How can a small helical protein grip a helical surface where greasy side chains lie among charged and polar ones? Covering the nonpolar patches takes a close fit, and any polar group covered along with them needs a partner to replace the water it loses. The target here is a PhoU domain-containing protein from Gammaproteobacteria, and the binder is a 74-residue minibinder. All structures and outcomes below come from computer prediction, not from measurement.

Target sequence: MVEFRHLGDRVSRMVNTALDCFARYDANSALEVAHDDVIVDSEYGSAMRSLITYMMEDPRVISRVLNLLWALRALERIGDHAKNVAEHVVYLVKGMDIRHEDLADVADQLAGSDKHKS

Starting binder: NKEDIKELIEDLKDILADLDKLEDRIKKAIKDVKKDKDSKKSVGILIKLLILIDVLKKFIKKAIKDYEEEIENQ

Modelled complex:
């Protein structure tokens, strides 16, 4: 319930940021979207566990909460795809595909590579 | 309880309003990207985002209906 509202707000901000990155060709903001997707994954897991616990405590609510459960899954997919949009911008600007890498690994590659080579 | 359910319904409706705004932004982005040569991948990625948002809106609308019926049946 409260978790659903927070996740919805976060995913909405991620999509807006990904679209801003697209309009501005801003690779730095694109990395922020990828970082936020890690947070979405954690918040999605927490929200899903809360709904499962709710259904286990009172199985009569299962049919009532199914559409909310599917909405949670759809939110997570949108967050993941907002990351894919942001990765596409990075590809266009810097020729780098970050879409399957850990956030820490990507940050090290961008910062460490430039510093060591410079 | 009823108050918690009403608050959830309002939160879901607020998310729907935000999604409508996101859809408008994405449609504008698609229109702008189509002006560039070699825009096919960018258009495809943005269209997939629209599709995912449409799926989310459908489940949110169904969830709102379920919870509104729950309040009415008390």
């Amino acid at each position: 319930m409260v978790e659903f509202r927070h996740l919805g707000d976060r995913v909405s901000r991620m999509v807006n940021t990904a679209l801003d990155c697209f309009a501005r060709y801003d690779a730095n903001s694109a990395l922020e979207v990828a970082h936020d997707d890690v947070i979405v994954d954690s918040e999605y897991g927490s929200a899903m566990r809360s709904l499962i616990t709710y259904m286990m405590e009172d199985p009569r609510v299962i049919s009532r909460v199914l559409n909310l459960l599917w909405a949670l899954r759809a939110l997570e997919r949108i967050g993941d795809h907002a990351k894919n949009v942001a990765e596409h911008v990075v590809y266009l600007v810097k020729g780098m595909d970050i879409r399957h890498e850990d956030l820490a690994d990507v940050a090290d590659q961008l910062a460490g590579s430039d510093k060591h080579k410079s | 309880n009823k108050e918690d359910i009403k608050e959830l319904i309002e939160d879901l409706k607020d998310i729907l309003a935000d999604l409508d705004k996101l859809e408008d932004r994405i449609k504008k982005a698609i229109k702008d990207v189509k002006k560039d040569k070699d825009s096919k991948k960018s258009v495809g990625i943005l269209i997939k985002l629209l599709i995912l948002i449409d799926v989310l809106k459908k489940f949110i609308k169904k969830a709102i209906k379920d919870y509104e019926e729950e309040i009415e049946n008390q």

Every replacement is in the binder. Each trial is made on, and compared with, the current lead, which at first is the starting design.

Problem 1. What does D14H do in the binder's first helix?

Solution. It is predicted to boost binding, and becomes the current lead. D14 forms a salt bridge with the target's R5. Histidine gives that up, but lies against R5 and hydrogen-bonds to both it and the target's D9. Bridging the two opposite charges probably suits this spot better than pairing with one.

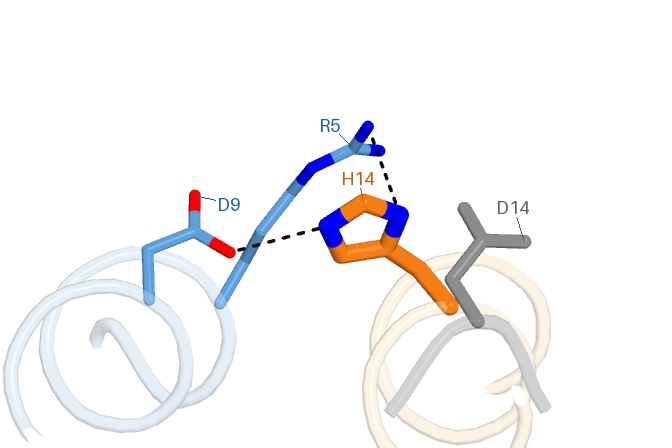
D14H beside target R5 and D9, with the old side chain gray, the new one orange and target residues blue. The close-ups each come from a single predicted structure, whose polar contacts are dashed; the text follows the consensus of the predictions, so the two can differ.

Problem 2. How does I15W + K48L, one replacement in each helix, fare?

Solution. It underperforms badly in silico. Tryptophan keeps isoleucine's contacts with target F4 and G8 and reaches L75, while leucine, like lysine, meets target H81. However, binder H14 loses its hold on target R5 and D9. The bulky indole may push the first helix out of place, though the two replacements are not separated.

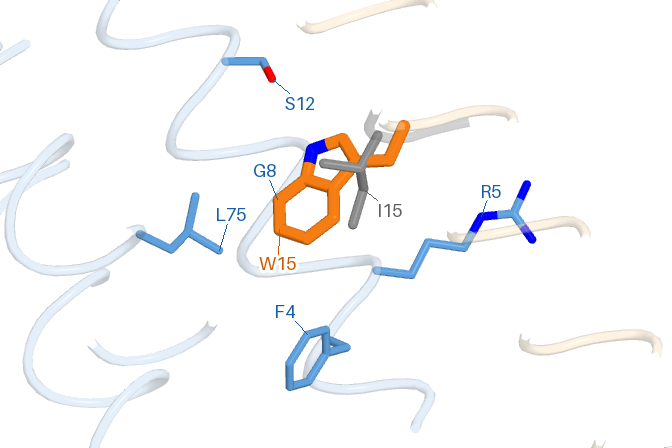
I15W with target F4, R5, G8, S12 and L75.

Problem 3. What follows from I15V + D18L, both in the first helix?

Solution. The pair is superior by the score, and the current lead now carries both. Valine preserves the contacts with target F4 and G8. D18 sits near the like-charged target D9, whereas leucine rests against D9 and S12. Relief of that repulsion is a plausible cause, although valine may contribute.

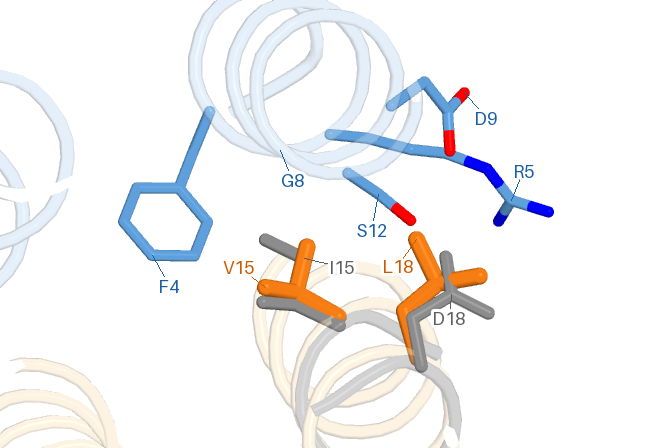
I15V and D18L with target F4, R5, G8, D9 and S12.

Problem 4. Does E7K + K48T + F59A change the prediction?

Solution. Hardly, and the current lead stays. Position 7, previously without a lasting contact, brings a positive charge near target R5, and threonine still meets target H81. Alanine gives up the phenyl ring's contacts with target W70 and A71. That patch seems dispensable, unless another replacement offsets the loss.

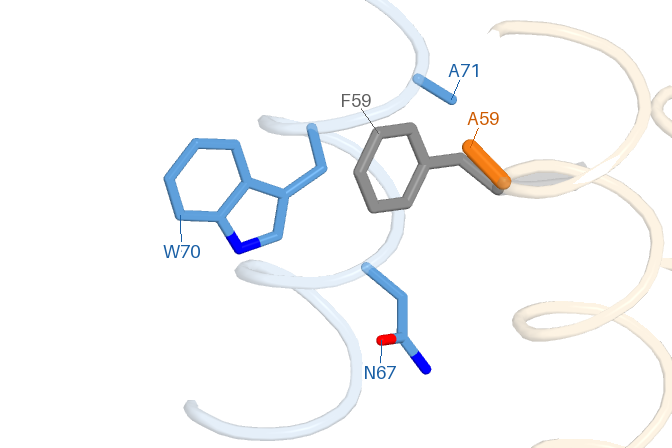
F59A with target N67, W70 and A71.

Problem 5. What about L12V + S42Y, in the first helix and the loop?

Solution. This combination is predicted to diminish binding. Valine still reaches target F4. Tyrosine touches target F22 and H88 but lacks serine's hydrogen bond to H88, and binder L46 loses contact with F22. The ring may crowd this corner, or the shorter valine may fit less snugly.

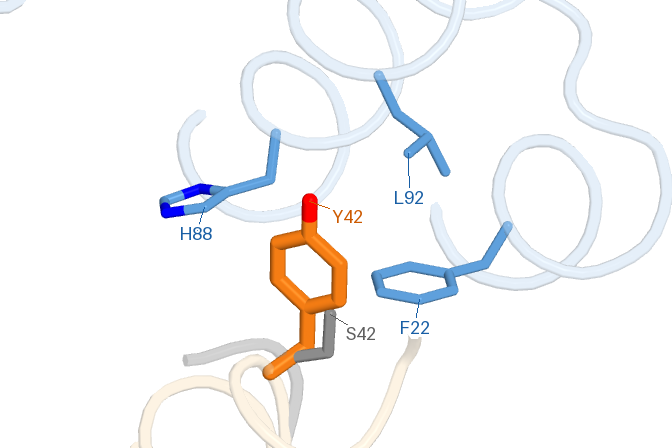
S42Y with target F22, H88 and L92.

Problem 6. How does the first helix respond to V15T + L18M + L22D?

Solution. The design comes out level by the score and is not kept. Threonine retains target F4 but loses G8, which methionine picks up alongside D9 and S12. Aspartate trades leucine's contacts with target S12 and V15 for hydrogen bonds to S12 and N16. This partly polar stretch appears to accept either kind of interaction.

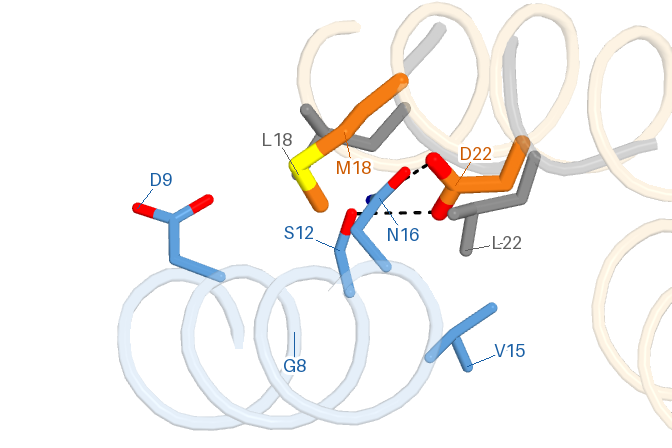
L18M and L22D with target G8, D9, S12, V15 and N16.

Problem 7. What is the effect of D38E in the loop?

Solution. Predicted binding is essentially unchanged, so D38 stays. Neither acid makes lasting contact with the target, and the extra methylene preserves the charge.

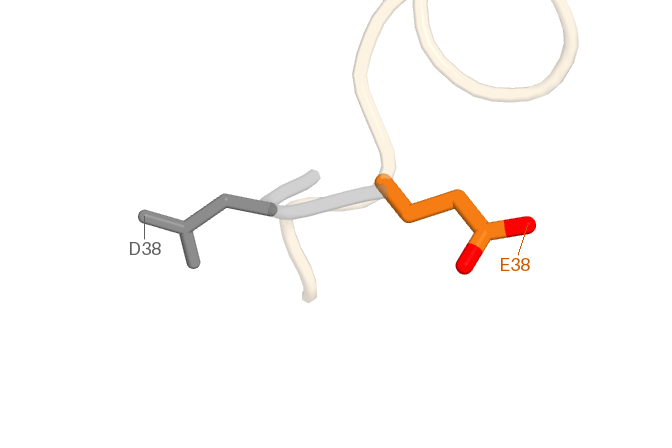
D38E, with no target residue close enough to draw.

Problem 8. What happens with H14E + I26M + L56W?

Solution. The result is far inferior by the score. In the current lead, H14 bonds to target R5 and D9, I26 touches target L19, and L56 nestles among target A71, A74, L75 and I78. The variant cannot be placed reliably, so its contacts are unknown. Tryptophan might overfill the leucine's site, and glutamate might repel D9, but both ideas are conjecture.

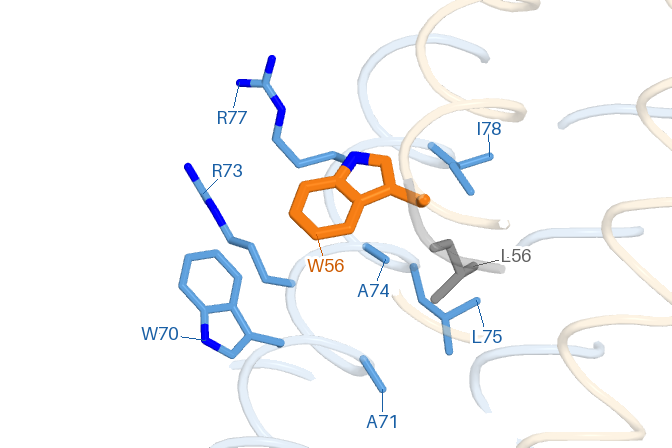
L56W with target W70, A71, R73, A74, L75, R77 and I78.

Problem 9. How does R25Q, in the first helix, compare?

Solution. It is predicted to diminish binding sharply. Arginine hydrogen-bonds to the side chain and backbone of target N16, lies along L19 and forms a salt bridge with D20. The shorter, neutral glutamine only grazes N16 and L19. A new bond from binder D11 to the backbone of target M1 does not compensate, so arginine's reach and charge appear to matter greatly.

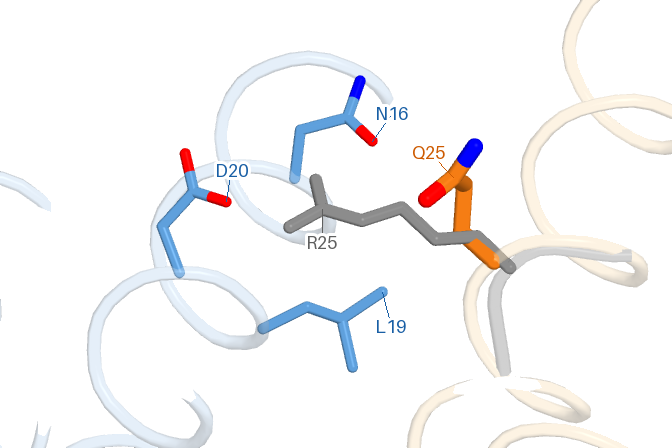
R25Q with target N16, L19 and D20.

Problem 10. What does K41H + D66P do to the loop and second helix?

Solution. It performs about equally in silico and is set aside. Position 41 moves from target H88 to F22 and Y25, bonding to the F22 backbone. Proline touches target R64 but lacks aspartate's hydrogen bond to N67. Binder S42 loses target F22 and H88, while binder D11 gains bonds to the backbone of target M1 and V2. Gains and losses may cancel.

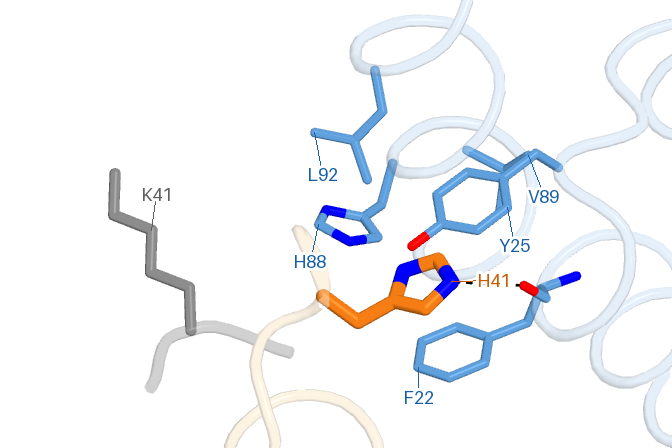
K41H with target F22, Y25, H88, V89 and L92, the old binder laid onto the new pose.

Problem 11. How does the second helix take L52I + I60W?

Solution. The pair underperforms by a wide margin in silico. Leucine spans target R77, I78 and H81, but isoleucine, branched nearer the backbone, keeps only H81. Tryptophan adds target A71 and L75 to the existing F4 contact. Meanwhile, binder V15 loses F4, binder L49 loses target V15, and binder I45 loses its backbone bond to H81. Either replacement could be unsettling the central fit.

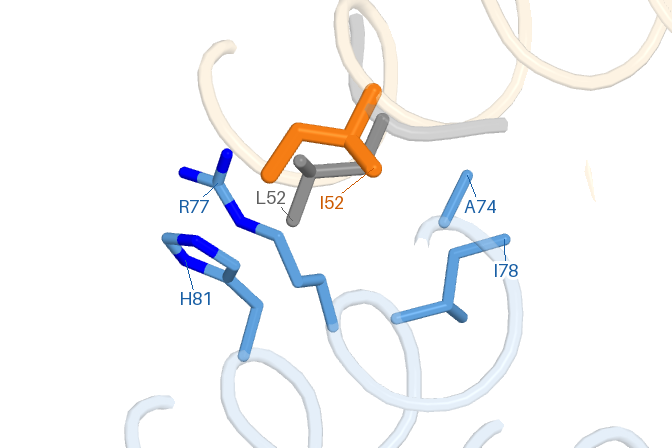
L52I with target A74, R77, I78 and H81.

Problem 12. Does D66E, late in the second helix, make a difference?

Solution. None to speak of by the score, and D66 remains. Both acids hydrogen-bond to target N67, so this edge apparently accommodates either length.

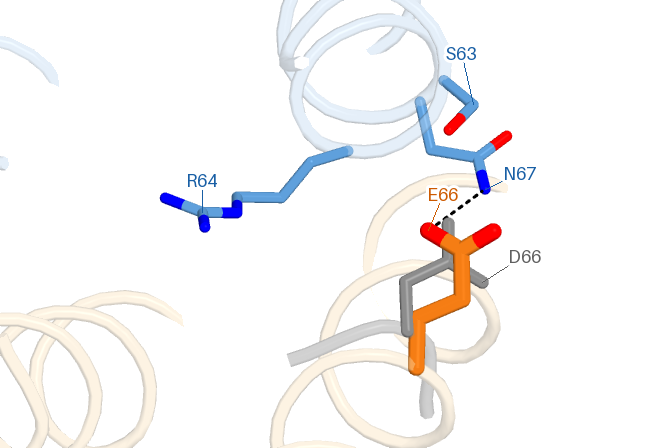
D66E with target S63, R64 and N67.

Problem 13. What comes of K48H + L52F + L56V along the second helix?

Solution. It is inferior by the score. Histidine only brushes target H81, though phenylalanine retains leucine's three partners, target R77, I78 and H81. Valine keeps target A74 and I78 but falls short of A71 and L75, and binder I45 loses its bond to H81. An underfilled site at 56 is one likely contributor.

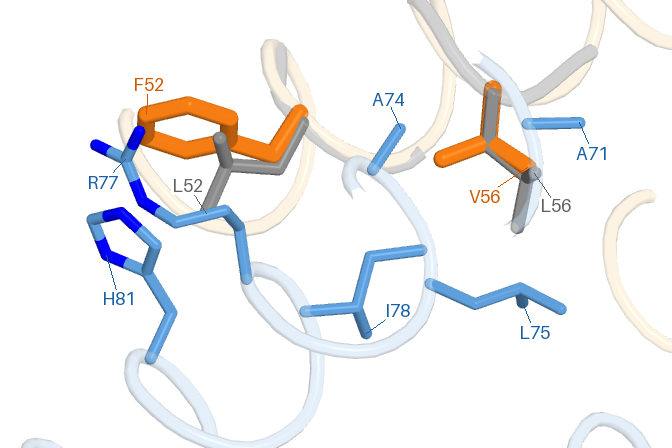
L56V and L52F with target A71, A74, L75, R77, I78 and H81.

Problem 14. How does K48T + I60V perform?

Solution. It roughly ties in silico, leaving the current lead in place. Position 48 still meets target H81, and position 60 still meets target F4. Smaller side chains seem sufficient at both.

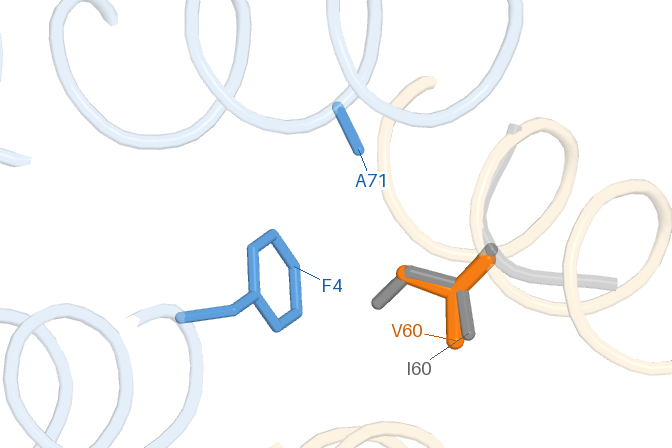
I60V with target F4 and A71.

Problem 15. What does D11L do in the first helix?

Solution. It is predicted to diminish binding greatly. Leucine touches target M1 and R5 but cannot reproduce aspartate's salt bridge with R5, and binder H14 also loses its hydrogen bond to that arginine. D11 probably both balances the charge and holds R5 where the histidine can reach it.

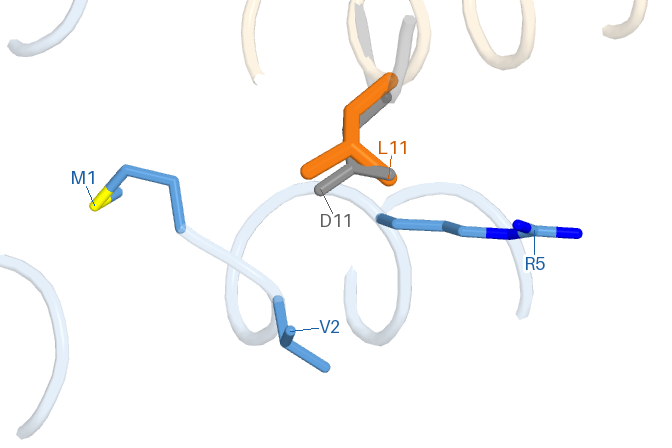
D11L with target M1, V2 and R5.

Problem 16. What is the outcome of E10N + R25M + D66S?

Solution. It is markedly inferior by the score. Position 10 only skims target R5 before and after, and serine loses the bond to target N67, merely grazing R64. Methionine rests against target N16 and L19 but offers neither arginine's hydrogen bonds nor its salt bridge to D20. Given R25Q, and the tolerance of D66P, position 25 is the likeliest cause.

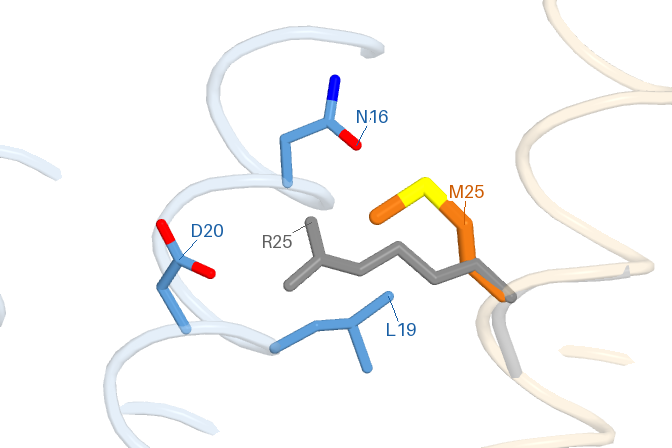
R25M with target N16, L19 and D20.

Problem 17. Where does I45L + L52N + I60W leave the design?

Solution. It underperforms in silico. L45 keeps target V85 and H88 but loses the backbone bond to H81. Asparagine hydrogen-bonds to H81 while abandoning target R77 and I78. Tryptophan again reaches target F4, A71 and L75, and binder V15 again loses F4. That recurrence suggests crowding by W60, although it never appears alone.

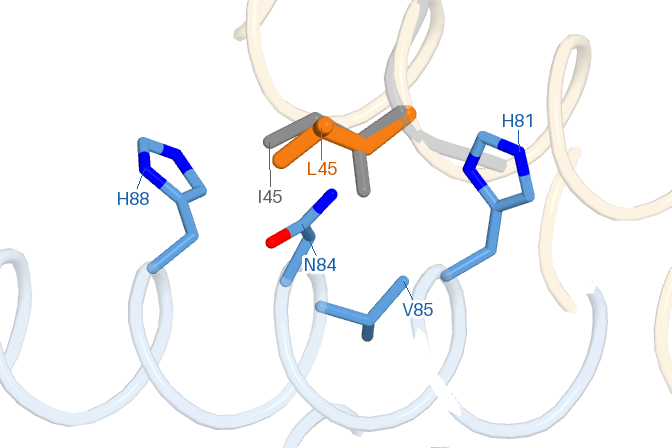
I45L with target H81, N84, V85 and H88.

Problem 18. How does L12Y + S42D + I47E compare?

Solution. It outperforms the current lead in silico and replaces it. Tyrosine extends the contact at 12 from target F4 to L68. D42 gives up target F22 but bonds to H88 through its backbone, and position 47 stays clear of the target. Binder D11 gains a bond to the backbone of target M1 and binder L8 reaches target R64, while binder V15, L49 and I60 each lose a contact. Broader aromatic coverage may help, but the credit belongs to the set.

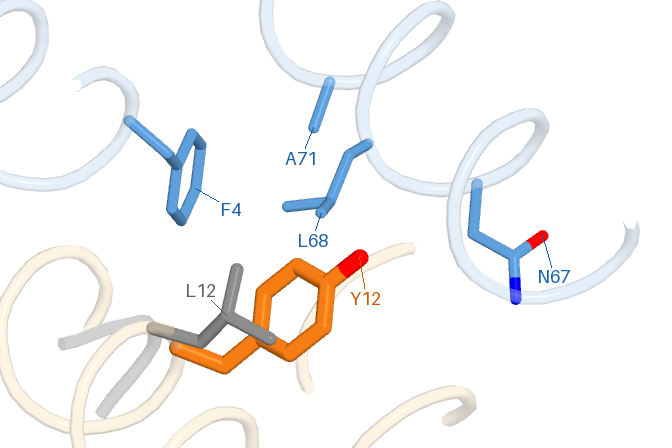
L12Y with target F4, N67, L68 and A71.

Problem 19. What does N1S + I60V do?

Solution. Predicted binding holds about steady, and neither replacement is kept. Both residues at position 1 only skim target R64, and valine drops isoleucine's now faint contact with target F4. There is apparently little to lose at either site.

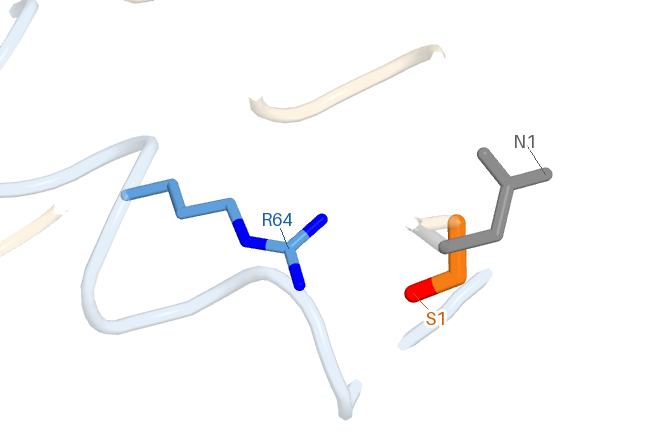
N1S with target R64.

The best design overall comes from trial 18 and carries L12Y + D14H + I15V + D18L + S42D + I47E. It is far superior to the start by the score, and its interface is modelled with confidence.

Final binder: NKEDIKELIEDYKHVLALLDKLEDRIKKAIKDVKKDKDSKKDVGILEKLLILIDVLKKFIKKAIKDYEEEIENQ

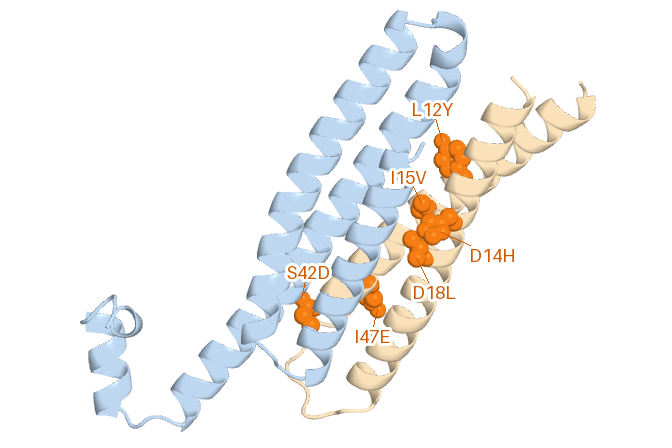
The final complex, target pale blue and binder pale orange, with side chains that differ from the start as orange spheres.

For this target, the predictions favor a binder whose first helix supplies well-matched polar partners. The clearest evidence, from single replacements, supports aspartate at 11 for target R5, histidine at 14 bridging target R5 and D9, and arginine at 25 for target N16 and D20. Combined replacements suggest an uncharged residue at 18 beside target D9, a compact one at 15 against target F4, and tyrosine at 12 across target F4 and L68.

In the second helix, the predictions favor keeping leucines at 52 and 56 around target I78, and isoleucine at 45 by target H81, V85 and H88, though none is varied alone. A small polar residue at 42 appears to suit target H88. Positions 22, 38, 48, 59 and 66 show some latitude. The changes to avoid are removing the charge at 11 or 25 and, less certainly, placing tryptophan at 15, 56 or 60, since every design that does so is predicted to bind more weakly.